Scientist: The target is a phosphotyrosine protein phosphatase I domain-containing protein from Bacillaceae.

Target sequence: MDKKNILVVCTGNTCRSPLAEAYLKKYGSEHVNVKSAGVSAAYGHAISNGSKKVLEKEGIELNHASQPLSEELIQWADEVLTMSSTHKQIVEERYPHQNVSTLQEAAGKEGHDIQDPFGGTDEEYEQTAKMIKKAVKDFLRQS

Starting nanobody, with both chains numbered sequentially: DVQLQASGGGSVQAGGSLRLSCVASQNILSFRSMGWYRQVPGSQRERVALINGSGPKYAGSVEGRFTISRDNAKNSIYLQMNNLKPEDSAVYYCRADRLLTYWGQGTQVTVSS

Predicted complex (target, then binder):
Amino acid sequence: MDKKNILVVCTGNTCRSPLAEAYLKKYGSEHVNVKSAGVSAAYGHAISNGSKKVLEKEGIELNHASQPLSEELIQWADEVLTMSSTHKQIVEERYPHQNVSTLQEAAGKEGHDIQDPFGGTDEEYEQTAKMIKKAVKDFLRQS
Amino acid sequence: DVQLQASGGGSVQAGGSLRLSCVASQNILSFRSMGWYRQVPGSQRERVALINGSGPKYAGSVEGRFTISRDNAKNSIYLQMNNLKPEDSAVYYCRADRLLTYWGQGTQVTVSS
């Protein structure tokens, strides 16, 4: 059985999408291959310090370098999961035939986007990570 | 297990129409998305149309000519293909997504000049 290719997308690929990538790899390794990207990302930036601290507290190691969203990544992906409705709209406009949902939608949730913790406190990063982790676990439970 | 059965392919002249059907063995509301892909020999499958919670989406090459729809009562999706062109010739596959991806068997569409 082939694993599903999941691309997770946020703005800069340093705060939210690396957390989603890490949790999908940790909890879904038997079912998914995961990459992450940003709609306005540069190449090669490390995960933000706030998100790194969260993963370290949970014993999760992620070797991460940011990358921009590209045609190659879209063609690789079976599904694209975005951190917000704004990201979803951007990806849909650029790649109108791709299967795109927000992570919350894919997890079966109605409601709020996963907020950008950039520039925020450690508590804001922890809240964002908690939301992402729950959504990832709910998404993976659908098998 | 999930079974997808595609049908409705055939041969038509350019400008003609065909309607593809795909019947699922399970309730199609359980999938996050369903859609149609096509493949010519020697190439990778390309996305043609899909339908998810945001509604239908189409590749640019088929926009305005193809319509994807679903009938929940019949556990089916359809692809209405109008104004067919020779470049639409391919094997068409239906696909459904939950955590896993499920593919139907192909149905051949051949459009002659």

Colleague: All structures and binding effects here are computed, not measured.

Scientist: The binder's Gly53, in CDR2, has no steady target contact. After p.Gly53Arg, does the binder attach better?

Colleague: Yes, it is predicted to attach better, and this becomes the running best. Arg53 makes no steady contact in this variant either, so contacts don't explain the gain.

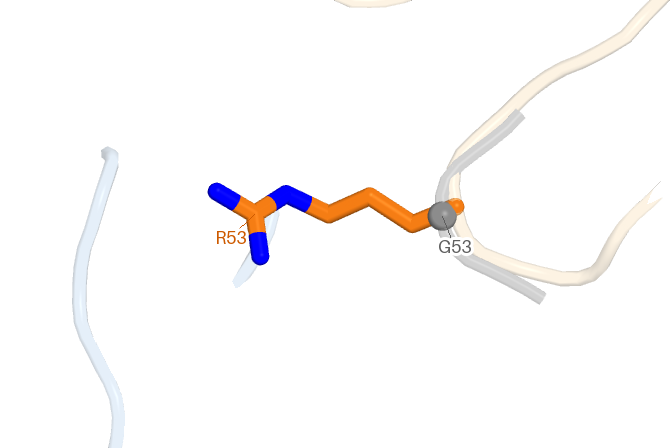
The p.Gly53Arg site, with the old residue gray and the new one orange; target residues, blue in these close-ups, are too distant to appear. These views use one predicted model apiece and draw its polar contacts as dashes; the discussion ignores those that don't recur across predictions.

Scientist: Thr101 in CDR3 only grazes the target's Lys4. Does the p.Thr101Met variant hold on more tightly?

Colleague: Seemingly yes, by a large predicted margin, so it carries forward. Met101 packs against the target's Lys4 and Asp78. Its longer, flexible side chain probably reaches surface that threonine cannot.

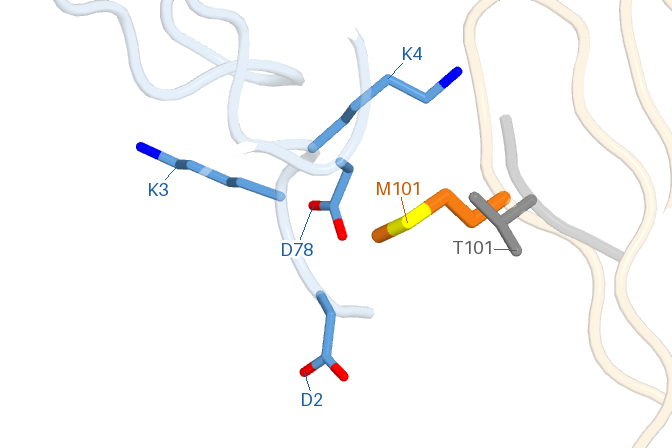
The p.Thr101Met swap beside target Asp2, Lys3, Lys4 and Asp78.

Scientist: Asp97 in CDR3 forms a salt bridge with the target's Lys4, near the like-charged Glu79. Could p.Asp97Glu weaken the interaction?

Colleague: Yes, the predictions say it weakens it, so Asp97 stays. Glu97 keeps the bridge, packs against Lys4 and hydrogen-bonds to target Asn99, while the binder's Ser33 loses its own bond to Asn99. The longer acid may displace a useful neighbor without escaping Glu79.

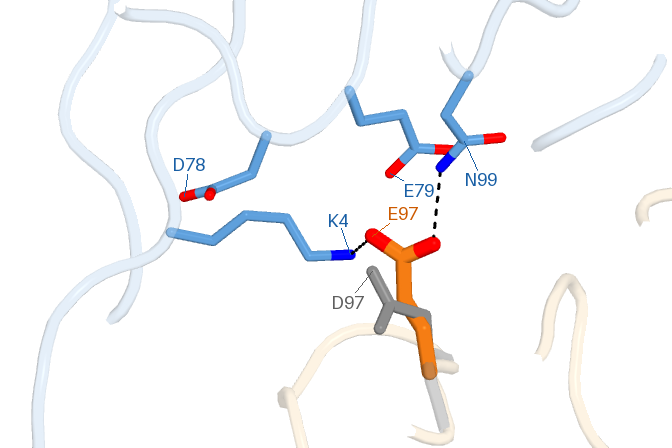
The p.Asp97Glu swap with target Lys4, Asp78, Glu79 and Asn99.

Scientist: Leu29 in CDR1 makes no lasting target contact. What happens to affinity with p.Leu29Glu?

Colleague: Predicted affinity rises, and the swap joins the running best. Glu29 has no steady partner either, so the contacts offer no reason.

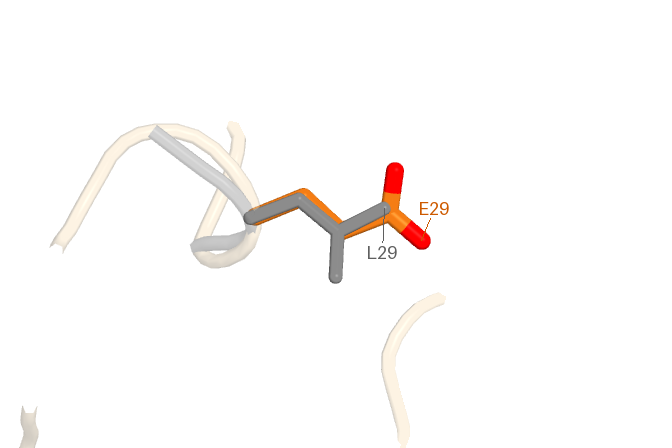
The p.Leu29Glu site, with no target residue near enough to draw.

Scientist: Leu99 in CDR3 nestles against the target's His31, Phe139, Leu140 and Gln142, and makes a backbone hydrogen bond with Lys4. Does p.Leu99Gln help or hurt?

Colleague: It hurts predicted binding badly and is dropped. Gln99 touches Leu140 and Gln142 and bonds to their backbones, but loses His31, Phe139 and Lys4. A polar amide seems a poor substitute on this largely hydrophobic patch.

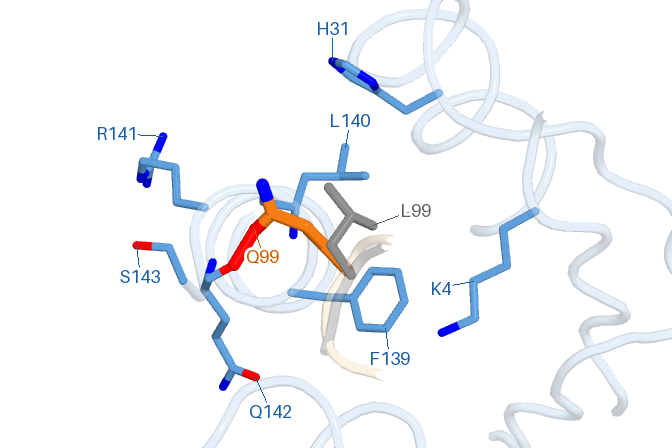
The p.Leu99Gln swap with target Lys4, His31 and Phe139 through Ser143.

Scientist: Arg95 in CDR3 holds the target's Asp78 through a salt bridge and a hydrogen bond to its backbone. Is p.Arg95Leu beneficial, detrimental or neutral?

Colleague: Strongly detrimental in the prediction, so Arg95 stays. Leu95 has no steady target contact. The binder's Arg47 picks up the Asp78 backbone but loses other bonds. Leucine offers neither charge nor a side-chain hydrogen-bond donor, which probably explains the loss.

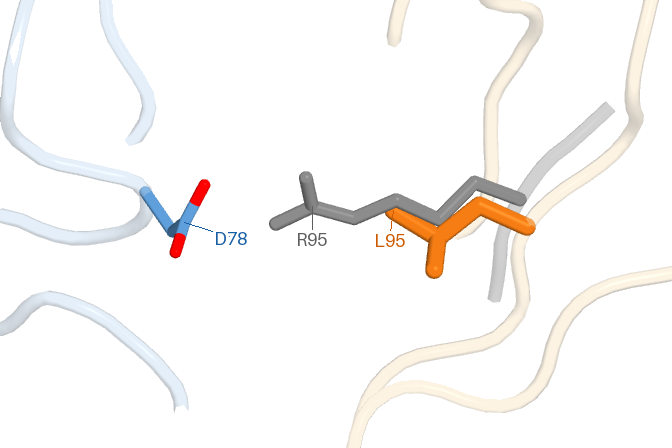
The p.Arg95Leu swap beside target Asp78.

Scientist: Ser33 in CDR1 hydrogen-bonds to the target's Asn99. Does the binder attach better after p.Ser33Asp?

Colleague: No, it is expected to attach far less well, and the running best stands. Asp33 keeps that bond and gains a salt bridge to target Lys4, but sits near Glu79. With the binder's Asp97 already there, repulsion may outweigh the new bridge.

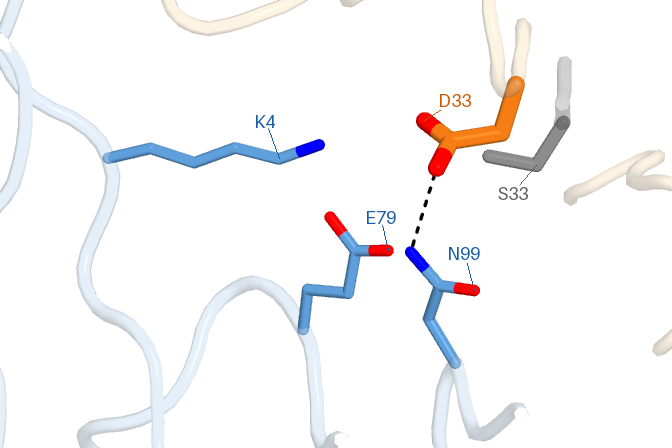
The p.Ser33Asp swap with target Lys4, Glu79 and Asn99.

Scientist: Starting again from Ser33 and its bond to target Asn99, does the p.Ser33Asn variant grip more tightly?

Colleague: Seemingly yes; its modelled grip tightens, making it the running best. Asn33 packs against Asn99 in place of the bond. Elsewhere, the binder's Ser54 gains a hydrogen bond to target Glu92, and its Lys57 settles against Pro96. Asparagine plausibly supplies aspartate's bulk without putting a charge beside Glu79.

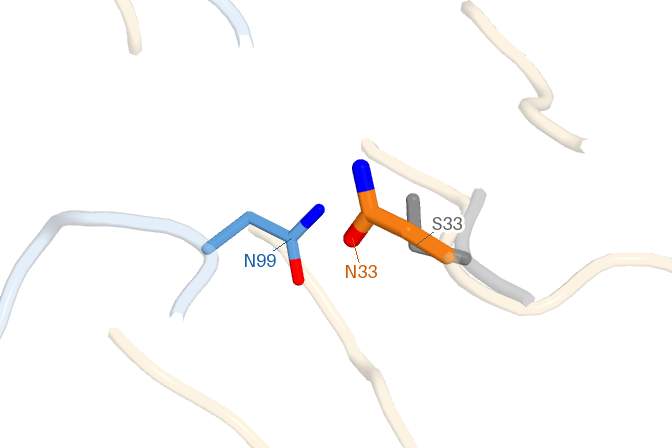
The p.Ser33Asn swap beside target Asn99.

Scientist: The binder's Leu99 still rests on target His31, Phe139, Leu140 and Gln142, with backbone bonds to Lys4 and now Ser143. Could p.Leu99Phe weaken the interaction?

Colleague: Yes, a large weakening is predicted, so leucine stays. Phe99 keeps most partners and reaches Val32, but its backbone bond moves from Ser143 to Gln142. The binder's Leu50 and Lys57 lose packing on target Gln98 and Pro96. The bulky ring may shift the whole binder.

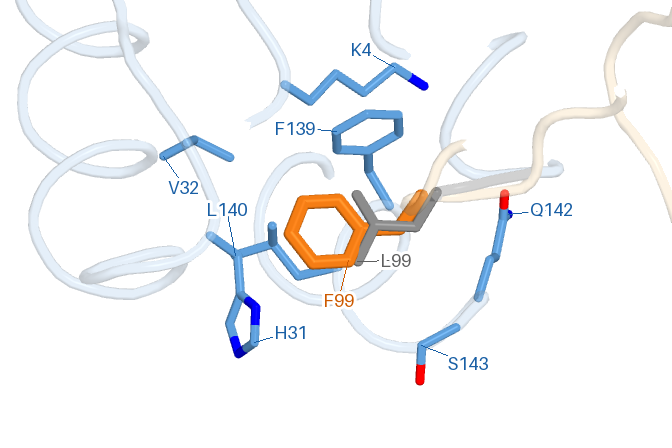
The p.Leu99Phe swap with target Lys4, His31, Val32, Phe139, Leu140, Gln142 and Ser143.

Scientist: Ala59 in CDR2 just brushes the target's His97. What happens to affinity with p.Ala59Ile?

Colleague: Computed affinity holds about steady, and the swap is not kept. Ile59 packs against His97, and the binder's Arg47 gains a hydrogen bond to it, but these additions apparently count for little.

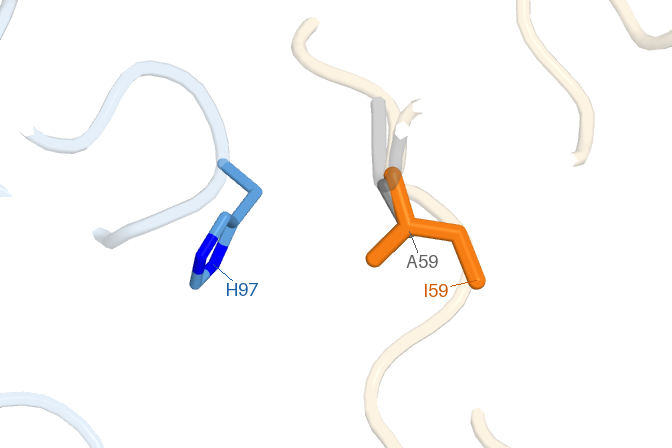
The p.Ala59Ile swap beside target His97.

Scientist: Ser54 in CDR2 hydrogen-bonds to the target's Lys88 and Glu92. Does p.Ser54Arg help or hurt?

Colleague: It is predicted to hurt a great deal, so Ser54 remains. Arg54 forms a salt bridge with Glu92 and bonds to the Val100 backbone, but brings positive charge near Lys88. The binder also loses packing on target Gln98 and Asn99. A small hydroxyl can serve both opposite charges, whereas arginine probably repels one and crowds the site.

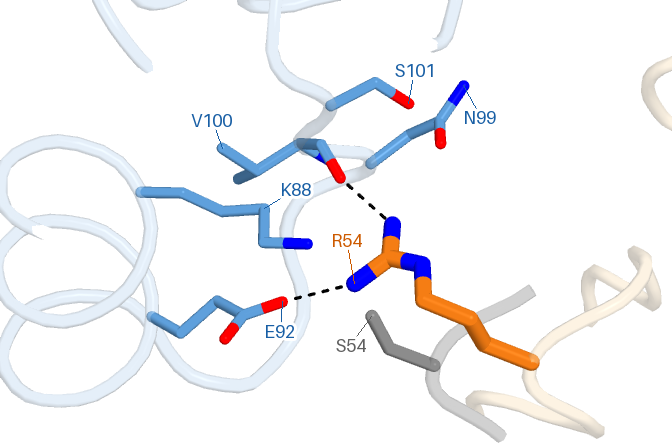
The p.Ser54Arg swap with target Lys88, Glu92, Asn99, Val100 and Ser101.

Scientist: Arg32 in CDR1 lies near the target's Lys4, forms a salt bridge with Glu79, packs against Ala106 and Phe139, and hydrogen-bonds to Gln142. Which label fits p.Arg32Thr: beneficial, detrimental or neutral?

Colleague: Severely detrimental, as predicted, and it is set aside. The variant has no reliable modelled placement on the target. Threonine presumably lacks the reach and charge to do arginine's several jobs.

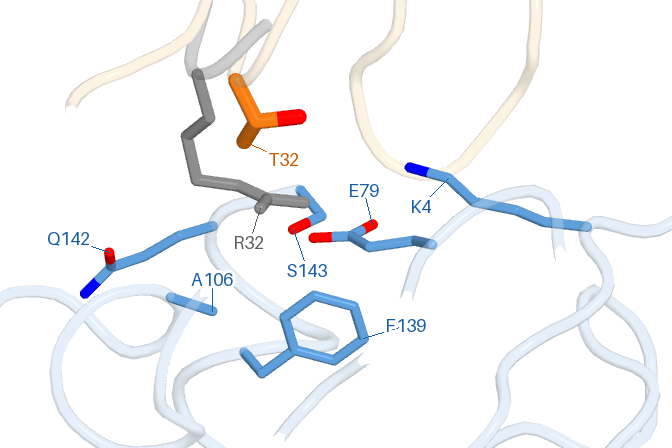
The p.Arg32Thr swap with target Lys4, Glu79, Ala106, Phe139, Gln142 and Ser143.

Scientist: Tyr102 in CDR3 makes only glancing contact with the target's Ser143. Does the binder attach better after p.Tyr102Gln?

Colleague: No, predicted attachment is far worse, so tyrosine stays. No trustworthy binding arrangement emerges, and losing so faint a contact hardly explains that.

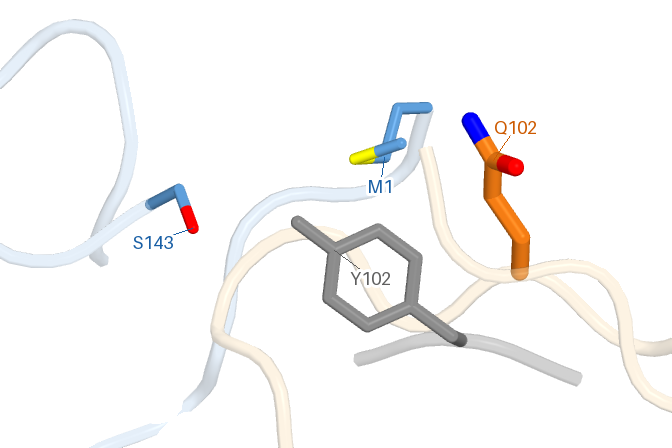
The p.Tyr102Gln variant laid onto the earlier design's pose, near target Met1 and Ser143.

Scientist: From that same Tyr102, skimming target Ser143, does the p.Tyr102Asn variant hold on more tightly?

Colleague: Seemingly not; its predicted grip loosens sharply, again with no dependable placement, and it is dropped. Since both amides fare alike, the aromatic ring may support the shape of CDR3, though that is an inference.

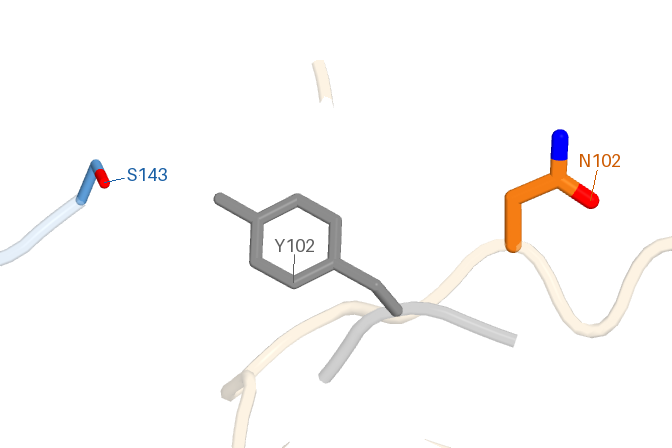
The p.Tyr102Asn variant laid onto the earlier design's pose, near target Ser143.

Scientist: Asn52 in CDR2 hydrogen-bonds to the target's Asn99. Could p.Asn52Asp weaken the interaction?

Colleague: Yes, considerably in the prediction, so Asn52 is retained. Asp52 loses the bond and scarcely reaches target Val100, while the binder's Arg47 leaves His97 and Gln98 for other partners. Aspartate's side chain cannot donate a hydrogen bond, and its charge may be unwelcome here.

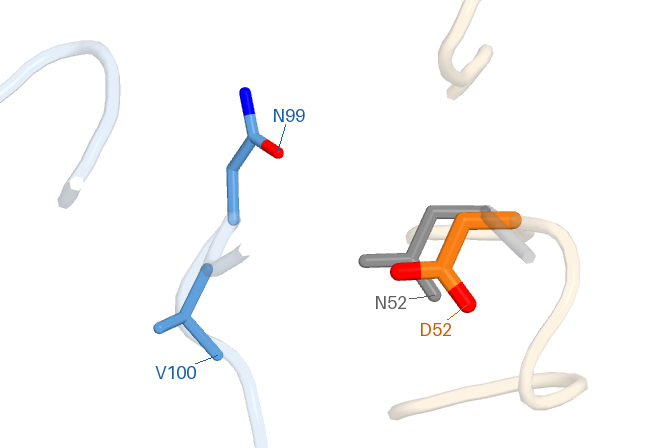
The p.Asn52Asp swap with target Asn99 and Val100.

Scientist: Met101 in CDR3 lies against the target's Lys4 and Asp78. What happens to affinity with p.Met101Asp?

Colleague: Predicted affinity falls steeply, so methionine stays. The complex cannot be modelled with confidence. Aspartate is short, as threonine was, and would probably also repel Asp78.

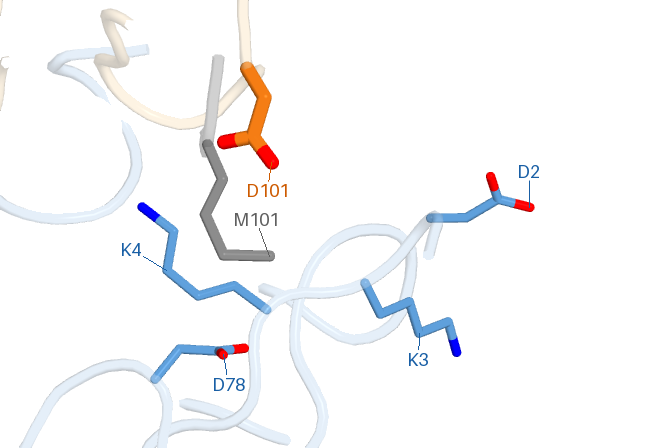
The p.Met101Asp swap beside target Asp2, Lys3, Lys4 and Asp78.

Scientist: The binder's Leu99 has its packing on target His31, Phe139, Leu140 and Gln142, and its backbone bonds to Lys4 and Ser143. Does p.Leu99Ile help or hurt?

Colleague: It hurts heavily in the prediction and is not kept. Ile99 packs against the same residues but loses both backbone bonds, forming one with Gln142 instead. Branching closer to the backbone may reposition the loop. Taken with glutamine and phenylalanine, this suggests the site needs leucine's shape as well as its hydrophobicity.

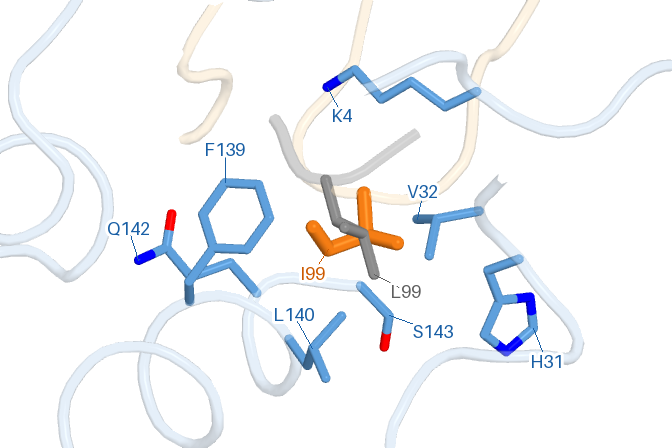
The p.Leu99Ile swap with target Lys4, His31, Val32, Phe139, Leu140, Gln142 and Ser143.

Scientist: Asn33 in CDR1 leans on the target's Asn99. Would you call p.Asn33Gly beneficial, detrimental or neutral?

Colleague: Highly detrimental to predicted binding, so the running best is unchanged. Gly33 has no steady contact, and the binder's Arg47, Arg98 and Leu99 each lose one. Removing the side chain probably leaves a gap and loosens the loop.

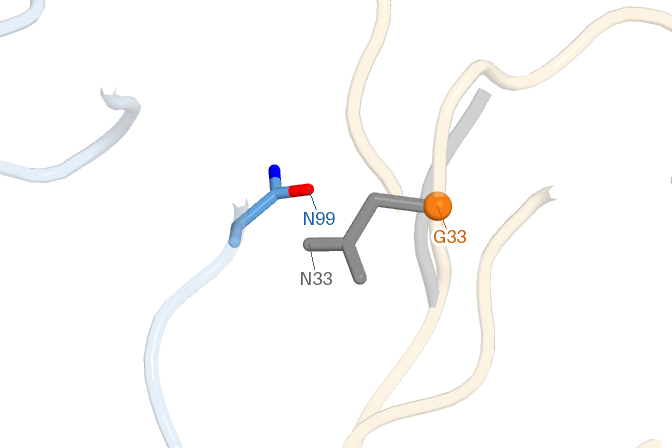
The p.Asn33Gly swap beside target Asn99.

Scientist: Which design is best overall?

Colleague: The one carrying p.Leu29Glu, p.Ser33Asn, p.Gly53Arg and p.Thr101Met. It is predicted to bind far better than the start, with a confidently modelled interface.

Its sequence: DVQLQASGGGSVQAGGSLRLSCVASQNIESFRNMGWYRQVPGSQRERVALINRSGPKYAGSVEGRFTISRDNAKNSIYLQMNNLKPEDSAVYYCRADRLLMYWGQGTQVTVSS

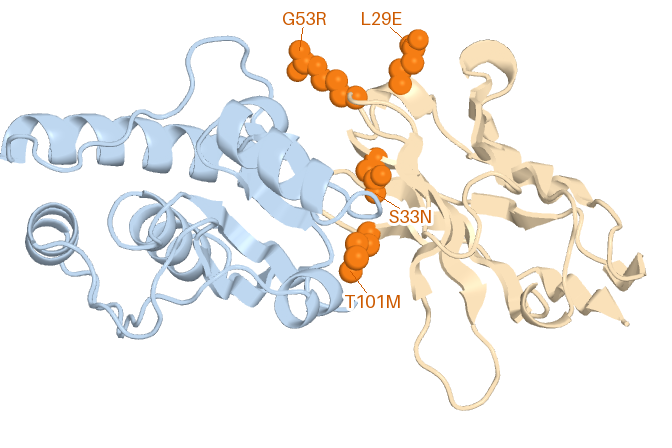
The final complex, with the target pale blue, the binder pale orange and the side chains that differ from the start as orange spheres.

Scientist: What does this target want from a binder?

Colleague: The predictions favor long, positive side chains at binder positions 32 and 95, facing the target's Glu79 and Asp78, and the short acid Asp97 facing Lys4. In CDR3 they also favor leucine at 99 on the patch around target Phe139 and Leu140, methionine at 101 across Lys4 and Asp78, and keeping the ring of Tyr102.

Neutral polar residues suit the rest: asparagines at binder positions 33 and 52 against target Asn99, and serine at 54 between Lys88 and Glu92. The binder's Arg53 forms salt bridges with target Glu105 and Glu110 in the final model, though these were not steady when it was introduced. The benefit of its Glu29 remains unexplained.

The predictions disfavor aspartate at binder positions 33, 52 and 101, glycine at 33, a longer acid at 97, arginine at 54, and even close substitutes for Leu99. A new salt bridge is a poor bargain in these models when it sits beside a like charge and disturbs existing contacts.